Side-chain edits in a nanobody against a Spirochaetota cell division protein

The target was a cell division protein from the bacterial phylum Spirochaetota, possibly a single domain of it. Its site lay across several strands and the adjoining loops, where hydrophobic side chains sat beside charged ones.

Target sequence: MNKHAGNRKVRTVFGRETHFTGTLKFKESLQINGRFDGIINSSGFLMVETGAVVNADIKTDTLVVAGTIKGDVYAAERLELLHGGKIIGNIRCLYLIAADSTSIQGRCDMIKDAADIDVFSLPLDQLKKSVNRVD

Starting nanobody: QVQLVESGGGLVQPGGSLRLSCVASGFTVREYLMNWFRQAPGKEREFVAGVTAGQGIPYYADSVKGRFTVSRDDAKNTVYLQMNSLKPEDTGVYYCKRDRSSLGGSLWGQGTQVTVSS

Predicted complex (target, then binder):
């Protein structure tokens, strides 16, 4: 039984051997298992699977990362870093979840409200120092 | 108060199946990345499987892909781990974990013992 039928789960998958370059725009969902270079502009769900490498500036509502992203990330709703997930770049998101063994190298700014811009943001270095104990 | 309570562990023969449950109190499992870890005697805890917040996408360690299925029941605020084709190497204490987020800190359950032995 497909437990994801009729849900806004991942519906499009770029396979492990794929290498796309350019600008991606979508409203639904996408999973990248291979390589992508460029810009991703979405109002939907993006997953970067283990082994995938995304060199892109990313705007999306929800982002789940098990692989590697190099570029700046804006996740209007949620950013989830799964075990082994790595982001090299600046991050702006409303809600951040980070598993053990994840890596963020860059500034991390938290949004207070999806409708409001959080003007009290800190560089990632300062954020790491203020919360260096990560459960 | 916040807590996770695992259950469903036990003794089973190789090739058997078990279903673990992790009941959460004091928070909504849908809002967090929920994971299963296991620890064999004398070894470090290792990741087994997890389910993402919101949409509930399952994620697995290579050693259990195809044999284990993680799922989440939002109405019961419970995370499950269905373990099939169990091997002696799957023996250990299985822990449910809530990963930290901007909403709250990480949380471990007490664990449930799984023993796979002939």
């Amino acid at each position: 039984m497909n437990k994801h039928a009729g849900n806004r789960k991942v519906r499009t998958v770029f396979g492990r051997e794929t290498h796309f370059t350019g600008t991606l725009k979508f409203k639904e969902s996408l999973q990248i298992n291979g390589r992508f270079d460029g810009i991703i502009n979405s109002s939907g769900f993006l997953m970067v699977e283990t082994g995938a490498v995304v060199n892109a500036d990313i705007k999306t509502d929800t982002l789940v990362v098990a692989g590697t992203i190099k570029g700046d990330v804006y996740a209007a709703e949620r950013l989830e870093l799964l075990h082994g997930g790595k982001i090299i770049g600046n991050i702006r998101c409303l809600y951040l979840i980070a598993a053990d063994s994840t890596s963020i190298q860059g500034r991390c700014d938290m949004i207070k409200d999806a409708a409001d811009i959080d003007v009290f943001s800190l560089p990632l270095d300062q954020l790491k120092k203020s919360v260096n104990r990560v459960d | 108060q916040v807590q996770l309570v695992e259950s469903g562990g036990g003794l089973v023969q190789p090739g058997g199946s078990l279903r673990l449950s992790c009941v959460a109190s004091g928070f909504t499992v849908r809002e967090y990345l929920m994971n299963w870890f296991r620890q064999a005697p004398g070894k470090e805890r290792e990741f087994v499987a997890g389910v993402t917040a919101g949409q509930g996408i399952p994620y697995y360690a290579d050693s259990v892909k195809g044999r284990f299925t993680v799922s989440r029941d939002d109405a019961k605020n419970t995370v499950y781990l269905q373990m099939n084709s169990l091997k002696p190497e799957d023996t250990g204490v299985y822990y449910c974990k809530r990963d930290r987020s901007s909403l709250g800190g990480s949380l471990w359950g007490q664990g449930t013992q799984v023993t796979v032995s002939s």

Residues were numbered sequentially along each chain, without an antibody numbering scheme. All structures were computed, and every statement about binding was a prediction from a modelled interface, with nothing measured.

At the start, the nanobody's CDR1 lay against target Leu82, Tyr95 and Ile97, and its CDR2 reached Phe45, Met47, Arg78 and Glu80. CDR3 ran along the target from Tyr95 to Asp100, pairing backbone with backbone. Each mutant was made from the best design so far, called the baseline, and compared with it.

The mutant E31Y/S101W ranked worse than the starting design. Binder Glu31 in CDR1 had formed a backbone hydrogen bond with target Tyr95, while Ser101 in CDR3 had hydrogen-bonded to Tyr95 and rested against it and Ile97. The mutant could not be placed reliably on the target. Two new aromatic rings may have crowded this patch, though neither edit could be blamed alone.

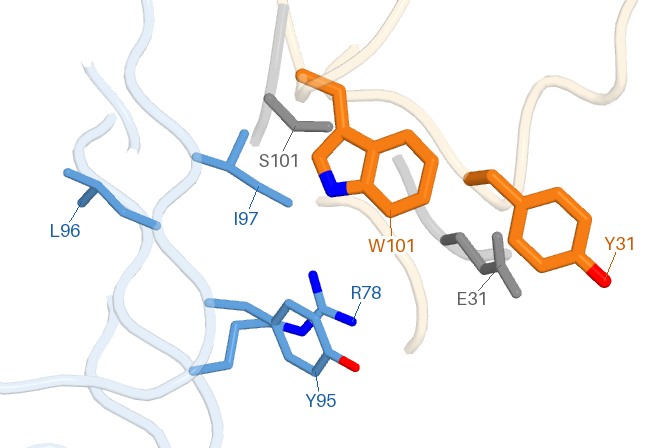
E31Y/S101W near target Tyr95 and Ile97, with old side chains in gray, new ones in orange and target residues in blue. Here and below, any dashes link polar atoms that lie close in one sampled model; the text goes by what most predictions agree on, which may be fewer bonds.

R100I underperformed in silico. Binder Arg100 in CDR3 had paired its backbone with that of target Ala98, and with isoleucine the binding mode became uncertain. A branched, hydrophobic side chain may have been a poor substitute for a flexible, positive one near target Asp100.

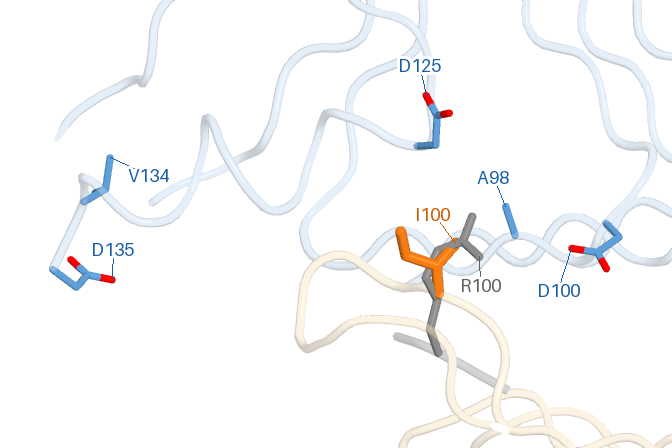
R100I with target Ala98 and Asp100.

G104D was predicted to boost binding and became the baseline. Neither glycine nor aspartate at this CDR3 position touched the target consistently, so the contacts did not explain the gain. Replacing a flexible glycine may have steadied the loop.

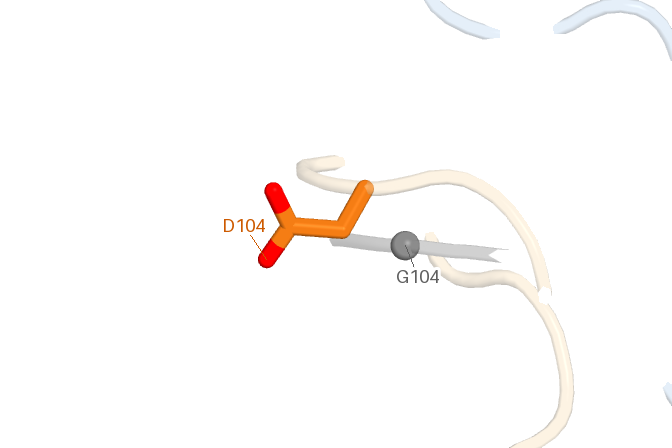
G104D, with no target residue close enough to be drawn.

S101R was predicted to bind far worse. The binder's small Ser101 had nestled against target Tyr95 and Ile97, whereas arginine left no dependable model of the complex. Together with the earlier tryptophan mutant, this suggested little room for a large side chain.

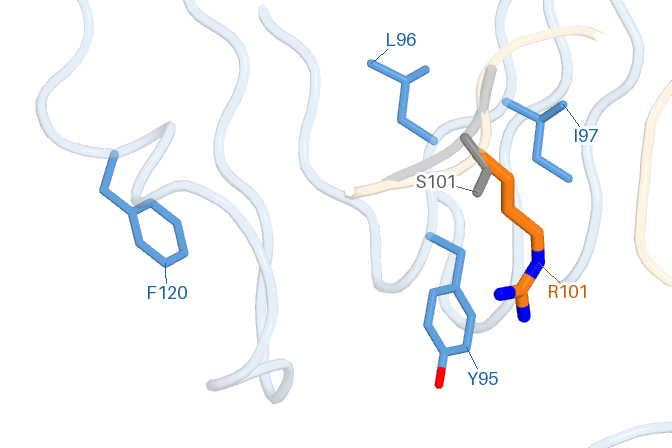
S101R beside target Tyr95, Leu96 and Ile97.

The CDR3 pair D99L/L103F ranked far worse. Binder Asp99 had touched target Ala99, close to the like charge of target Asp100, and binder Leu103 had leaned on target Tyr95. Although leucine removed a possible repulsion, the mutant found no convincing orientation. The effects of the two edits could not be separated.

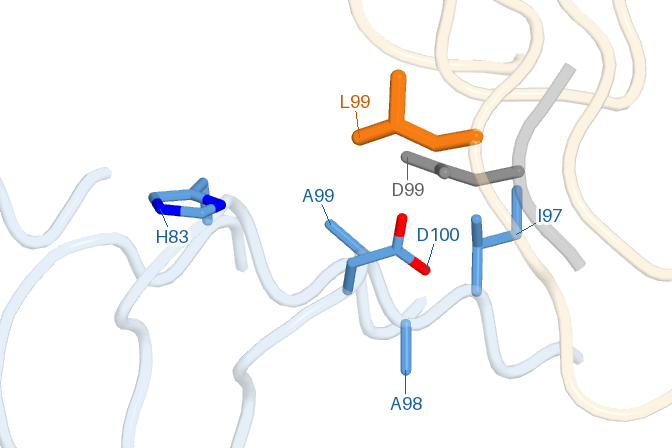
D99L near target Ala98, Ala99 and Asp100.

With R100K, predicted binding was essentially unchanged, and the baseline kept arginine. Lysine preserved the backbone hydrogen bond to target Ala98. Set beside the isoleucine result, this suggested that binder position 100 suited a long, positively charged side chain.

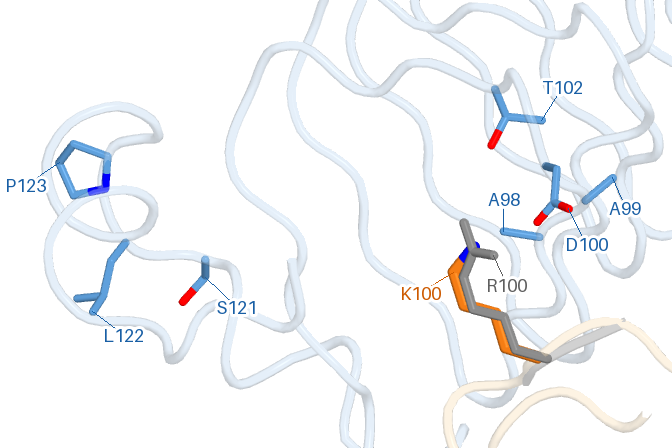
R100K with target Ala98, Ala99 and Asp100.

L103R outperformed the baseline in silico and was carried forward. Binder Arg103 lay against target Tyr95, just as leucine had. Arginine can offer an aromatic ring both its aliphatic stem and a positive charge while remaining comfortable in water. That may have helped, but no new contact accounted for the improvement.

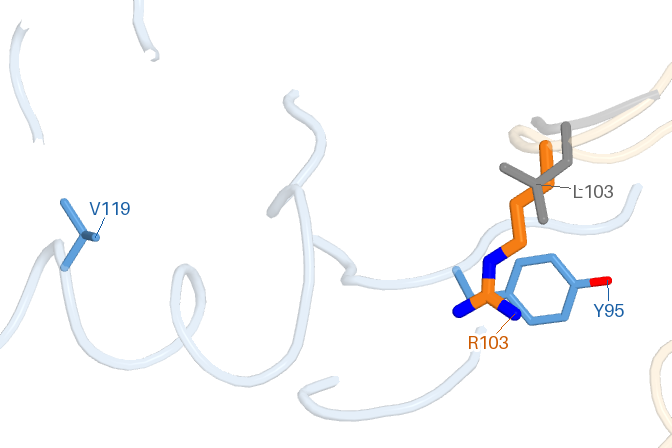
L103R near target Tyr95 and Val119.

In CDR1, Y32L/L33K was predicted to diminish binding greatly. Binder Tyr32 had only grazed target Tyr95 and Ile97, but Leu33 had packed against Glu80, Leu82 and Ile97. No reliable arrangement emerged for the mutant. Forcing a lysine charge against two hydrophobic side chains was a plausible cause, even with Glu80 nearby, although that edit was not tested alone.

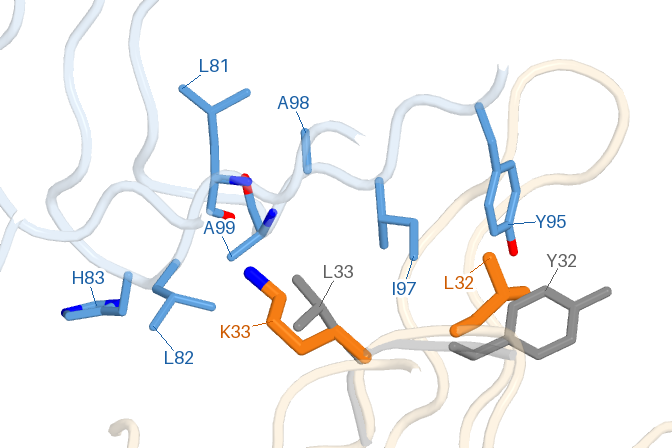
Y32L/L33K laid onto the earlier design's pose, near target Leu82, Tyr95 and Ile97.

G54N ranked about level with the baseline and was not kept. In CDR2, asparagine packed against target Arg78, which glycine had scarcely reached, and the neighbouring binder Gln55 gained a hydrogen bond to the same arginine. Extra contacts thus did not guarantee a better prediction.

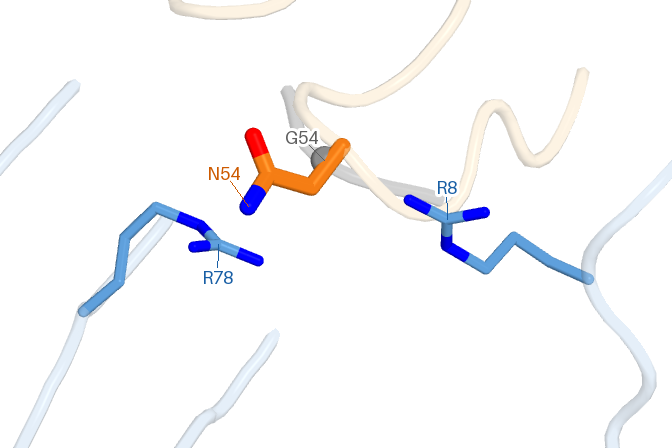
G54N with target Arg8 and Arg78.

R30G made little difference to predicted binding, so arginine stayed. This CDR1 position had no lasting contact with the target in either form, consistent with its tolerating the loss of an entire side chain.

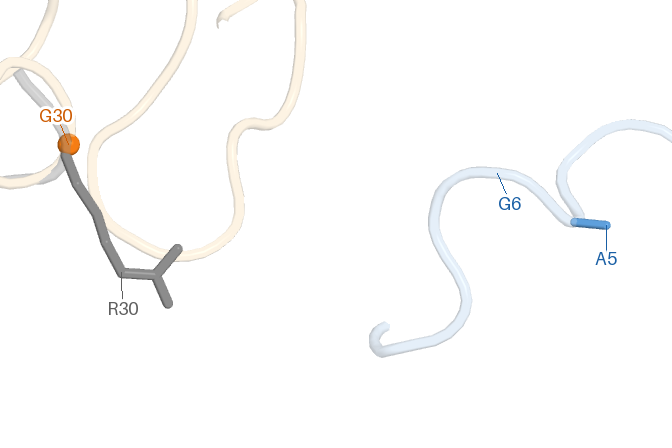
R30G near target Ala5 and Gly6.

K97Y performed about as well as the baseline in silico and was set aside. Binder Lys97, at the base of CDR3, had formed a salt bridge with target Asp100. Tyrosine merely brushed that aspartate, and the nanobody shifted on the target. The bridge appeared dispensable, or else the shift compensated for its loss.

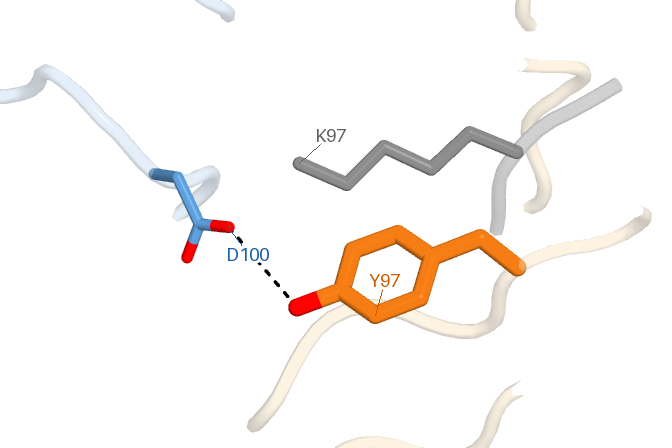
K97Y beside target Asp100.

Q55E/D99E was predicted to bind far better and became the new baseline. In CDR2, binder Glu55 kept the glutamine's contact with target Phe45, added packing against Arg8 and formed a salt bridge with Arg78. An acid was a natural match for these arginines. In CDR3, binder Glu99 gave up the aspartate's contact with target Ala98 but stayed on Ala99 and hydrogen-bonded to the backbone of Asp100, despite the nearby like charge. Its extra length may have allowed that reach.

The nanobody also repositioned, bringing its Thr52 against target Glu80 and giving its Arg100 a further hydrogen bond to the Ala98 backbone. Since the edits arrived together, the gain belonged to the pair.

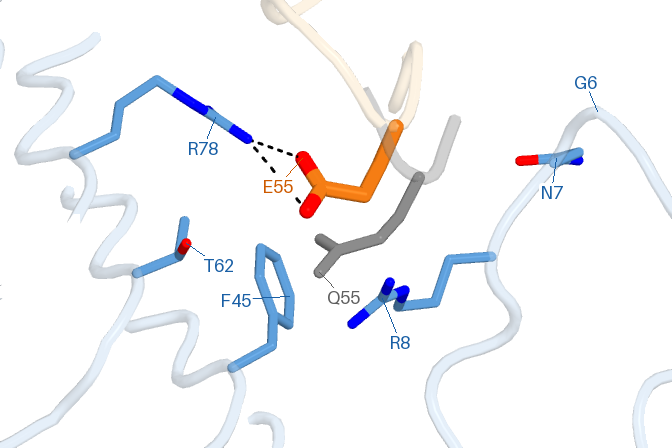
Q55E with target Arg8, Phe45 and Arg78.

Y32L/S102V ranked worse. Binder Leu32 touched target Tyr95 and Ile97 as lightly as tyrosine had. In CDR3, Val102 retained the serine's backbone pairing with target Leu96 and its packing on Leu96 and Met110, and also reached Tyr95. Lacking a hydroxyl, however, it lost the additional hydrogen bond to the Leu96 backbone. The binder moved, and its Glu31 lost the bond to Tyr95. These losses may have outweighed the added packing, though neither edit was isolated.

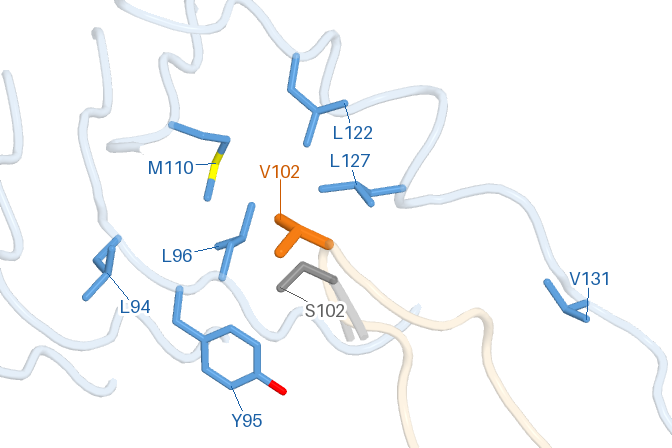
S102V among target Tyr95, Leu96 and Met110.

E31D left the ranking about the same, and glutamate was retained. The backbone hydrogen bond from binder position 31 to target Tyr95 survived, as might be expected of a contact that did not use the side chain.

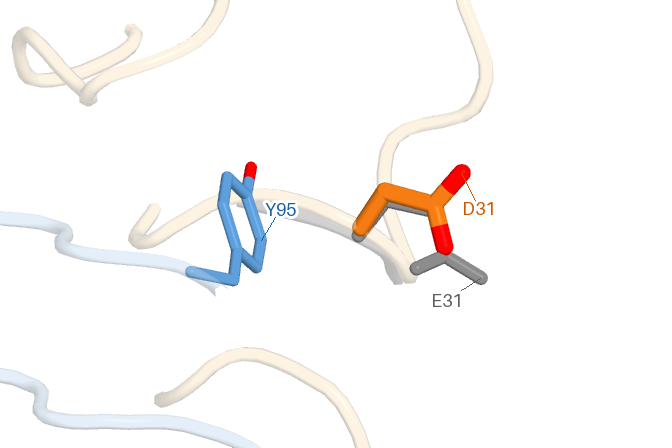
E31D beside target Tyr95.

For D104K, binding was predicted to be much the same, and the baseline kept aspartate. Neither residue engaged the target steadily. Tolerance of this charge reversal suggested that the earlier gain at binder position 104 owed more to replacing glycine than to adding negative charge.

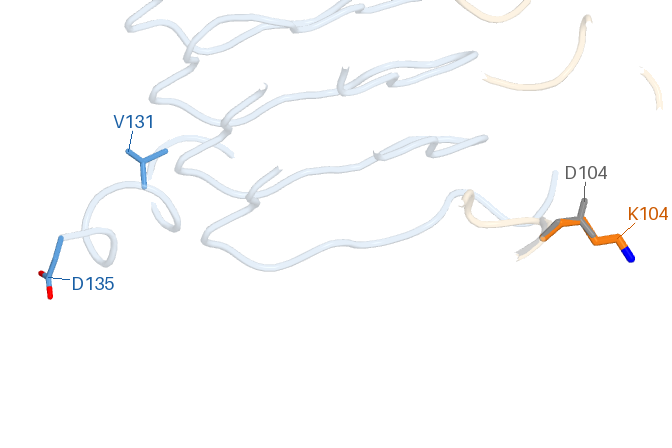
D104K with target Val131 and Asp135.

E99L underperformed by a wide margin in silico. Binder Leu99 still touched target Ala99 but could not hydrogen-bond to the Asp100 backbone. The nanobody shifted, losing both the contact of its Thr52 with target Glu80 and the extra bond from its Arg100 to target Ala98. The glutamate's hydrogen bond apparently mattered more than relief from charge repulsion, in keeping with the earlier Leu99 mutant.

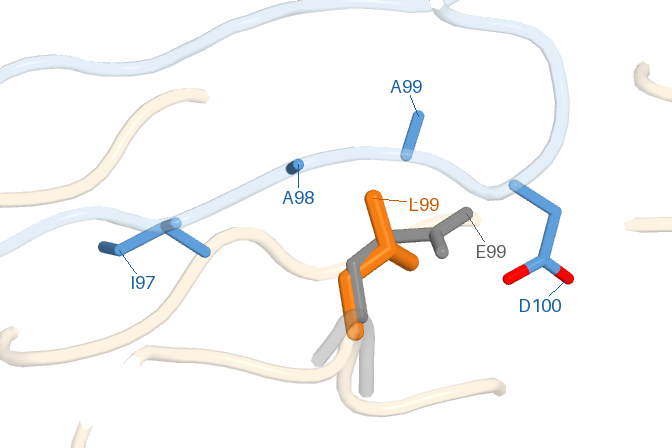
E99L near target Ala98, Ala99 and Asp100.

The CDR2 mutant A53D/G54D was predicted to bind much worse. Binder Asp53 kept the alanine's packing on target Arg78 and its backbone hydrogen bond to Glu80. It added a salt bridge to Arg78 and contact with Ile97, but brought its charge close to Glu80. Binder Asp54, like glycine, hardly touched Arg78. As the complex rearranged, binder Tyr59 gained contacts with target Ala66 and His83, while binder Arg100 lost its extra bond to Ala98. Crowding two more acids between binder Glu55 and target Glu80 may have cost more than the salt bridge returned.

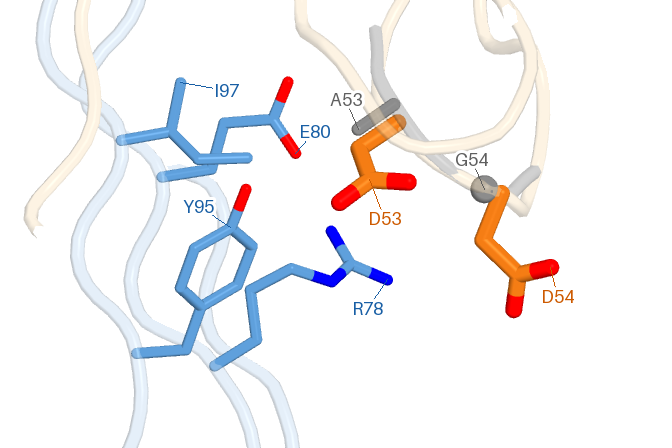
A53D/G54D with target Arg78, Glu80 and Ile97.

T52K/R103F ranked far worse. Binder Thr52 in CDR2 had fitted against target Glu80 and Leu82, and Arg103 against Tyr95, but the mutant could not be confidently positioned. Lysine may have been too long for the threonine's place. Phenylalanine at 103 had appeared in another poor mutant, though always alongside a second edit, so its role remained unresolved.

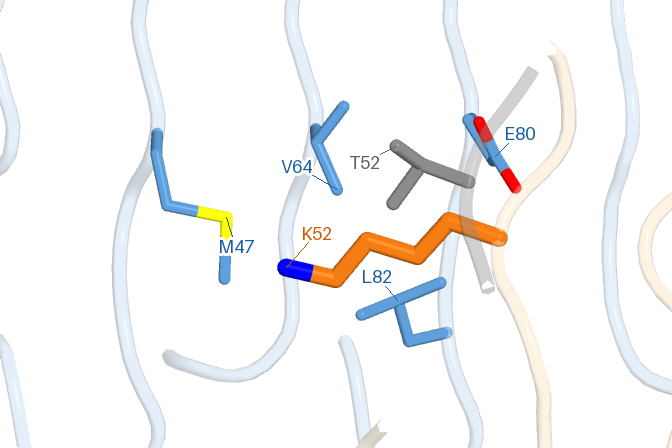
T52K among target Met47, Val64, Glu80 and Leu82.

The best design overall was the baseline carrying Q55E/D99E/L103R/G104D. It ranked far better than the starting nanobody, and its interface was predicted with confidence.

Final nanobody: QVQLVESGGGLVQPGGSLRLSCVASGFTVREYLMNWFRQAPGKEREFVAGVTAGEGIPYYADSVKGRFTVSRDDAKNTVYLQMNSLKPEDTGVYYCKRERSSRDGSLWGQGTQVTVSS

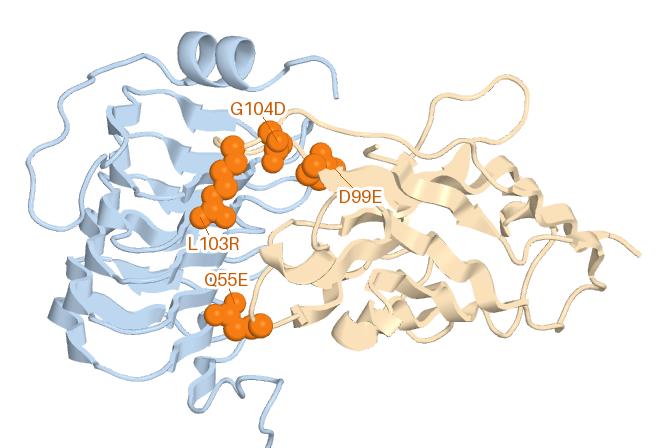
The whole final complex, with the target in pale blue, the binder in pale orange and the side chains that differ from the start as orange spheres.

For this target, the predictions favored a CDR3 paired with the backbone at Leu96 and Ala98 and supported by suitable side chains. These were glutamate at binder position 99 to reach the Asp100 backbone, arginine or lysine at 100, a small residue at 101, serine at 102 and arginine at 103 against Tyr95. Either aspartate or lysine served at 104. Elsewhere, the favored design placed binder Leu33 against target Leu82 and Ile97, Ile57 against Phe45 and Met47, compact residues at 52 and 53, and Glu55 beside Arg8 and Arg78.

The predictions disfavored bulk at binder position 101, leucine at 99 and isoleucine at 100. With less certainty, because the edits came in pairs, they also argued against lysine at 33 or 52, valine at 102, phenylalanine at 103 and clustered acids near target Glu80.